A nanobody against a PIN domain protein from Balneolaceae

A phenylalanine follows a proline in a loop near the end of the target, a PIN domain-containing protein from Balneolaceae. Its aromatic ring belongs to a largely helical site that mixes nonpolar and charged side chains.

Target sequence: MNKPVIDACVAIKWFLPEEKHEEAGILLSSYNSLIAPDLFFIEFDAIVTKKVRQRLVEQNDADTMVQEIRKLPFEVIPYSMISRLAFDLSSTLPITLYDACYLSVAIEFNQTVTTADMRFYRGIKQTPFAHFVETL

Starting nanobody: EVQLVESGGGVVQPGGSLRLSCAASGSISSINVIAWYRQAPGKQRELVALITSQESTASADSVKGRFTISRVNAKDTVYLQMNSLRPEDTALYYCYMLWTRGREAYEYWGQGTLVTVSS

All structures and outcomes here come from computer prediction, and none has been checked by experiment. Numbering is sequential along each chain, with no antibody scheme applied. Every trial makes substitutions in the binder and is compared with the parent, the best design so far. The first parent is the starting nanobody, which the model cannot place reliably on the target.

Trial 1 changes Asn32 to Met in CDR1 and Ser56 to Trp in CDR2, and the pair is predicted to be deleterious. Neither parent nor variant has a reliable placement, so contacts offer no explanation.

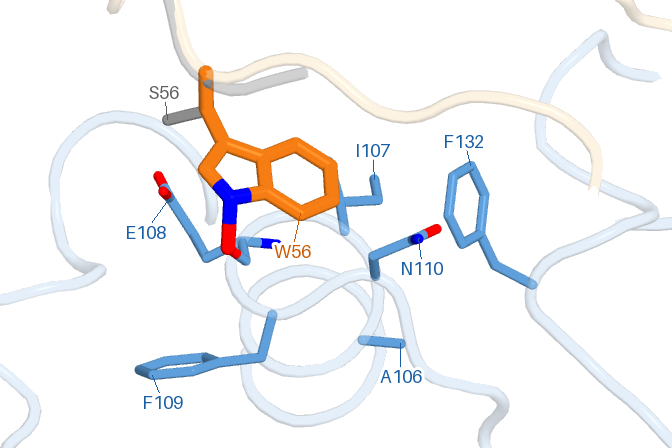
Ser56 to Trp near target Ile107, Glu108 and Phe132, with the old binder overlaid on the new pose, the old side chain gray, the new orange and target residues blue. Only one of the repeated predictions is pictured each time, with dashes for its possible hydrogen bonds; some don't hold up in repeat predictions, and the text doesn't count them.

Trial 2, Leu98 to Tyr in CDR3, is computed to be unfavorable. The binder's position remains uncertain, leaving no basis for saying why the aromatic ring fares worse.

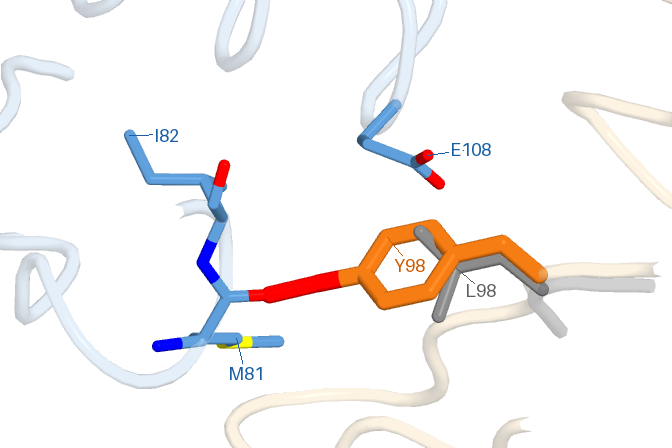
Leu98 to Tyr, with target Met81, Ile82 and Glu108.

Trial 3 combines Ser56 to Ala with Arg103 to Ser in CDR3, and the modelled interface improves greatly. A defined complex emerges, with Ala56 resting against target Pro128 and Phe129 and Ser103 grazing target Met81. A methyl group suits those nonpolar rings, though removing the long, charged arginine may matter too. Both substitutions enter the parent.

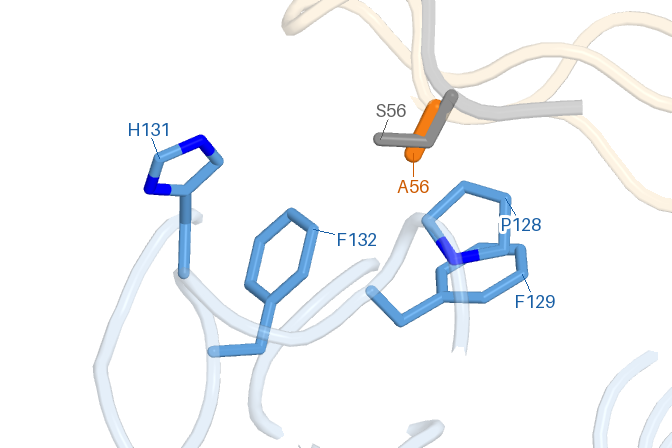
Ser56 to Ala, with target Pro128, Phe129 and Phe132.

In trial 4, Thr57 to His in CDR2 is predicted to be severely damaging. Threonine only brushes target Pro128 and Phe129, yet with histidine the placement becomes unreliable. So light a contact hardly explains the loss, and the larger ring may instead disturb CDR2.

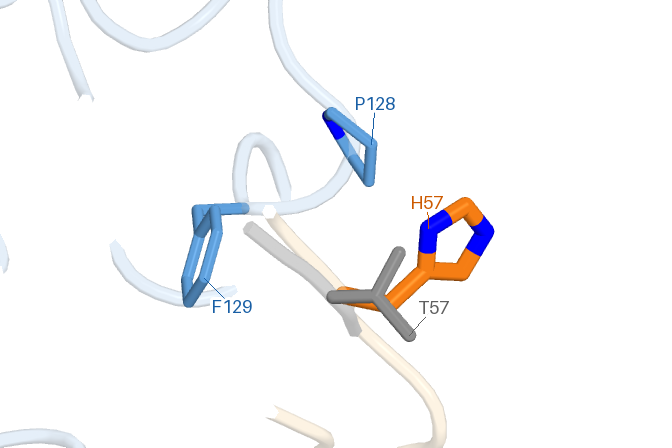
Thr57 to His, with target Pro128 and Phe129.

Trial 5, Leu98 to Lys, is predicted to improve binding. Leucine merely lies against target Glu108. Lysine keeps that contact, adds a salt bridge to it, and donates a hydrogen bond to the backbone of target Met81. The gain probably comes from a flexible, positively charged tip, which both leucine and tyrosine lack. Lys98 is carried forward.

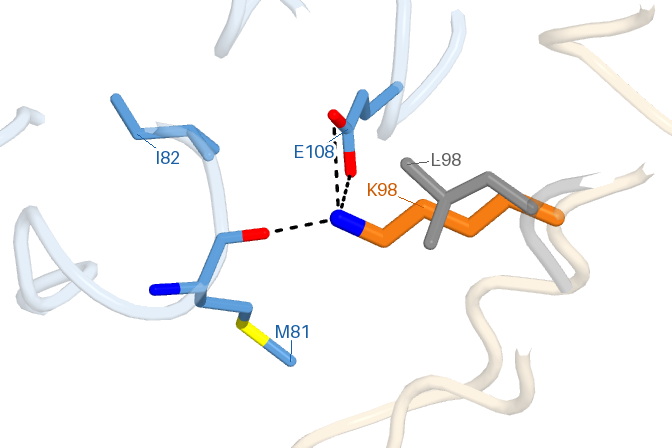
Leu98 to Lys, with target Met81 and Glu108.

Trial 6 pairs Trp99 to Arg with Glu104 to Val, both in CDR3, and is predicted to be neutral. Position 99 has no consistent target contact in either form, and position 104 skims target Met81 in both, which fits the lack of effect. The parent stays.

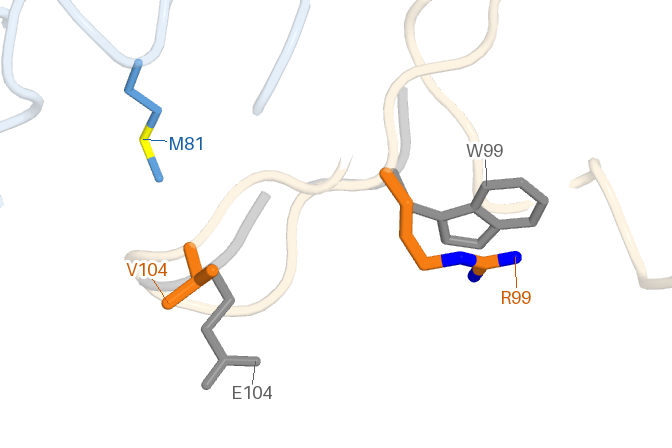
Glu104 to Val and Trp99 to Arg, with target Met81.

Trial 7 takes Trp99 to Arg with Ser103 to Leu, a combination predicted to be advantageous. Arg99 again finds no steady partner. Where serine grazes only target Met81, leucine also brushes Val76, Ile77 and Pro78, a suitably nonpolar stretch. Elsewhere, binder Thr52 gains contact with target Phe132, and binder Thr100 with Met81. Leucine is a plausible contributor, but neither substitution is tested alone. Both join the parent.

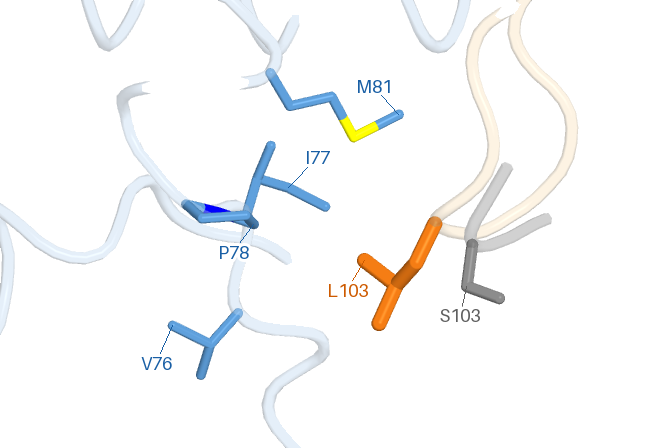
Ser103 to Leu, with target Val76, Ile77, Pro78 and Met81.

With Asn32 to Tyr and Leu103 to Val in trial 8, the modelled interface deteriorates sharply. In the parent, Asn32 sits against target Glu108 and hydrogen-bonds to its backbone, while the variant cannot be placed with confidence. Tyrosine may be too large for the amide's role, though shortening residue 103 could contribute.

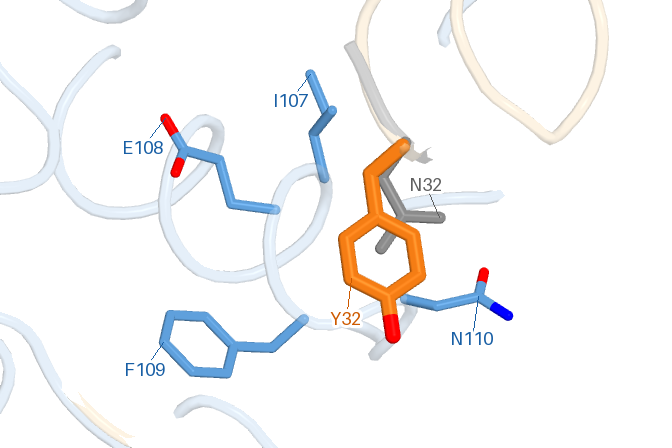
Asn32 to Tyr overlaid on the parent's pose, with target Ile107, Glu108 and Asn110.

Trial 9 changes Ala56 to Leu and Lys98 to His, which together are predicted to be strongly deleterious. Leu56 keeps target Phe129 but trades Pro128 for His131. His98 still bonds to the target's Met81 backbone, but a hydrogen bond replaces the salt bridge to Glu108. Binder Val33, Leu50 and Thr52 also lose contacts. Either crowding or lost charge could be responsible.

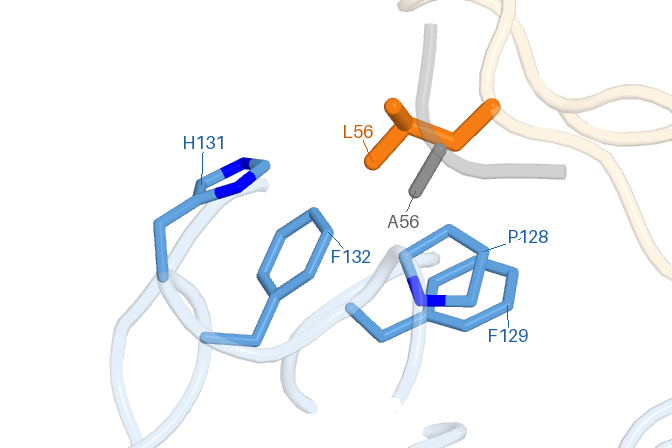
Ala56 to Leu, with target Pro128, Phe129 and His131.

Trial 10, Thr52 to Leu in CDR2, is computed to be highly unfavorable. Threonine nestles among target Ile107, Phe129 and Phe132, whereas leucine leaves the complex poorly defined. Nonpolar neighbors might seem to invite leucine, but the space probably fits only a shorter side chain.

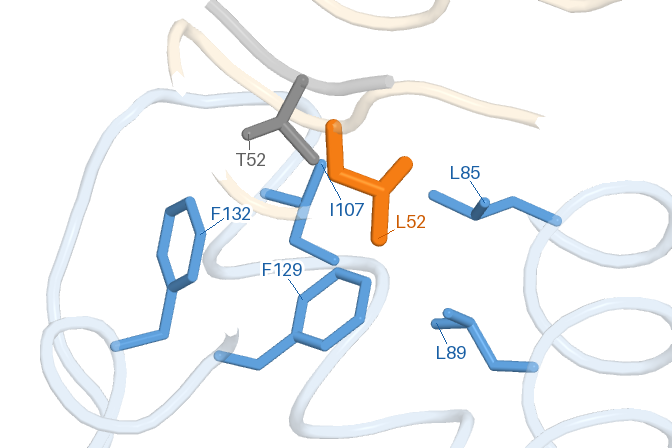
Thr52 to Leu overlaid on the parent's pose, with target Ile107, Phe129 and Phe132.

In trial 11, Asn32 to Gln and Gly102 to Gln in CDR3 are predicted to impair binding severely. The model no longer settles on a placement. Asparagine's bond to the target's Glu108 backbone may depend on its exact length. Alternatively, glycine, which lightly meets target Glu75, Met81 and Phe109, may have no room for a side chain.

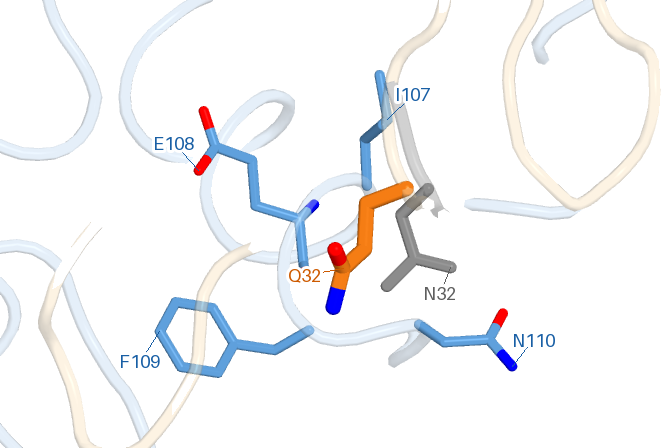
Asn32 to Gln overlaid on the parent's pose, with target Ile107, Glu108 and Asn110.

Trial 12, Ser53 to Thr in CDR2 with Thr100 to Lys in CDR3, is predicted to be damaging. Position 53 loses its faint contact with target Asn110. Like threonine, Lys100 lies against target Met81 and Phe109, but its hydrogen bond moves from the Glu108 side chain to the backbone, and no salt bridge forms. Binder Thr52 loses target Ile107 and Phe132, and binder Val33 loses Glu108, suggesting a shifted fit.

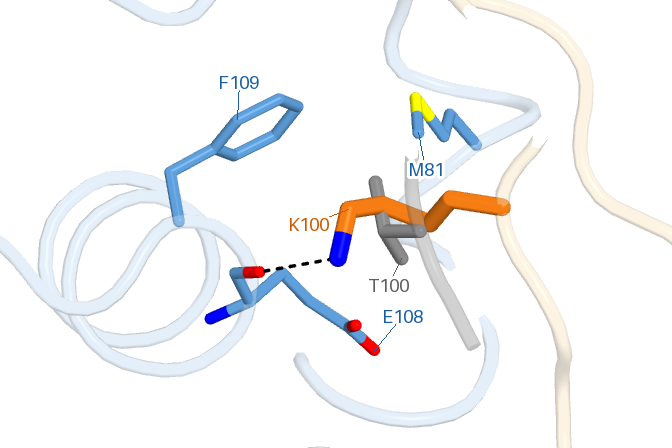
Thr100 to Lys, with target Met81, Glu108 and Phe109.

Trial 13 makes Ala56 to Gly and Ala58 to Leu in CDR2, and the modelled interface deteriorates. Leu58 keeps alanine's contact with target Phe129 and adds Leu89, Thr92 and Leu93, but Gly56 only skims Pro128 and Phe129. Binder Val33 loses target Leu85, and binder Thr100 loses its bond to Glu108. These losses apparently outweigh the added nonpolar contact.

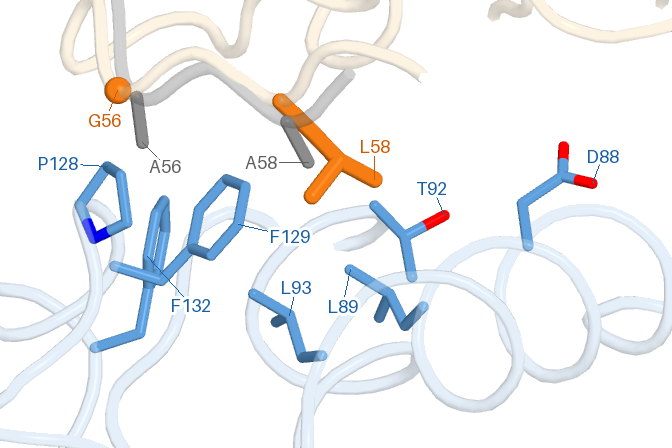
Ala58 to Leu and Ala56 to Gly, with target Leu89, Leu93, Pro128 and Phe129.

Trial 14, Leu103 to Phe with Glu107 to Met in CDR3, is computed to be unfavorable. Phenylalanine makes firmer contact than leucine, against target Glu75 and Ile77. Methionine, however, cannot replace binder Glu107's salt bridge with target Arg84, and binder Val33 slips off target Glu108. The lost charge pair is a likely cause, though it is not isolated.

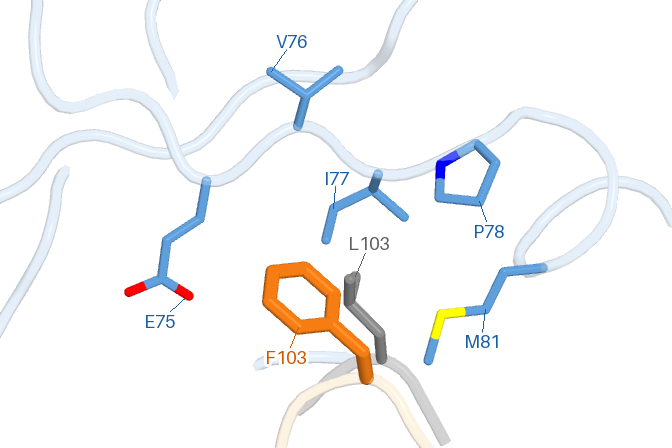
Leu103 to Phe, with target Glu75, Ile77 and Met81.

Trial 15 tests Ala56 to Leu alone, and it is predicted to be strongly deleterious. Alanine's fit against target Pro128 and Phe129 gives way to an uncertain placement, probably because leucine is too bulky. This substitution could therefore account for trial 9, leaving the effect of His98 unresolved.

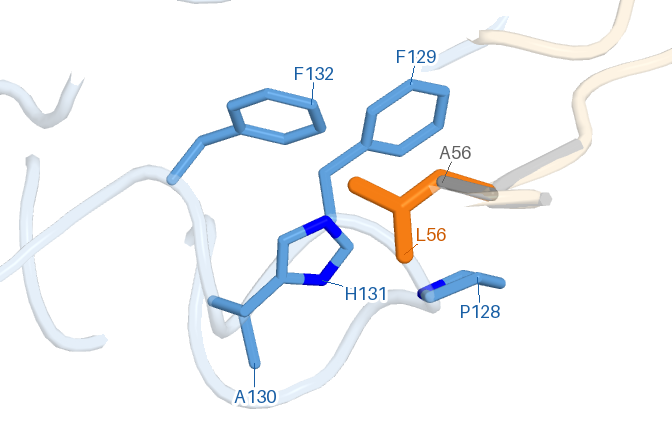
Ala56 to Leu overlaid on the parent's pose, with target Pro128, Phe129 and His131.

Trial 16 pairs Ala56 to Ser with Tyr96 to Asp in CDR3 and is predicted to impair binding. Serine keeps alanine's contacts and adds a hydrogen bond to the target's Pro128 backbone. Aspartate replaces tyrosine's packing against target Arg84 with a salt bridge. Meanwhile binder Val33 and Lys98 lose packing with target Glu108, and binder Ala105 with Met81. New polar bonds must repay the cost of shedding water, and here they seem not to offset the lost packing.

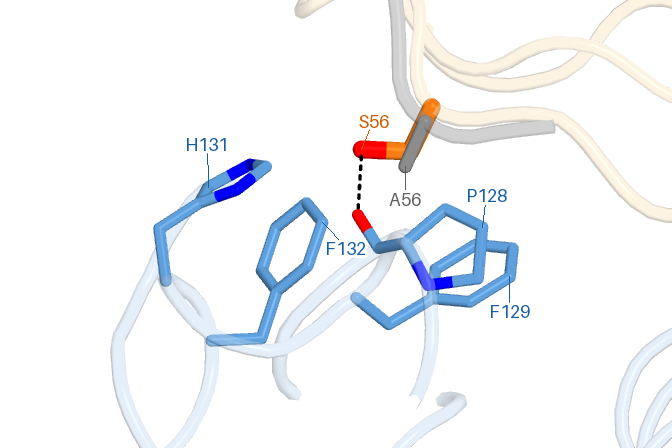
Ala56 to Ser, with target Pro128 and Phe129.

The best design comes from trial 7. It differs from the start by Ser56 to Ala, Leu98 to Lys, Trp99 to Arg and Arg103 to Leu, and its modelled interface is much improved and confidently placed.

Final nanobody: EVQLVESGGGVVQPGGSLRLSCAASGSISSINVIAWYRQAPGKQRELVALITSQEATASADSVKGRFTISRVNAKDTVYLQMNSLRPEDTALYYCYMKRTRGLEAYEYWGQGTLVTVSS

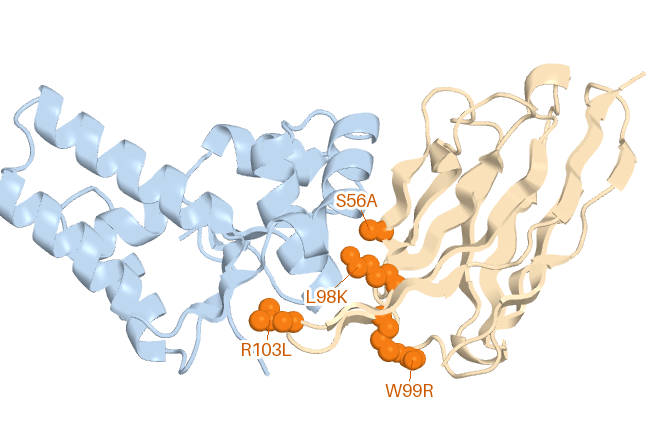
The whole final complex, with the target pale blue, the binder pale orange and side chains that differ from the start as orange spheres.

The predictions favor a binder that surrounds target Glu108 with a positive charge at position 98 and short polar side chains at 32 and 100. Against the target's Pro128, Phe129 and Phe132 patch, they favor compact residues, namely Thr52, Ala56 and Ala58. Target Arg84 is met by acidic Glu107 and aromatic Tyr96 and Trp109 on the binder. Untested framework contacts complete the interface, with binder Tyr37 hydrogen-bonding to target Asp88 and binder Lys64 to the backbone of target Thr92. Leucine is accommodated at binder position 103, while 99 and 104 appear permissive. The clearest thing to avoid is extra bulk at binder positions 52, 56 and 57. Paired substitutions also argue, less firmly, against enlarging Asn32, removing Glu107's charge, or gaining a local contact at the expense of packing around target Glu108.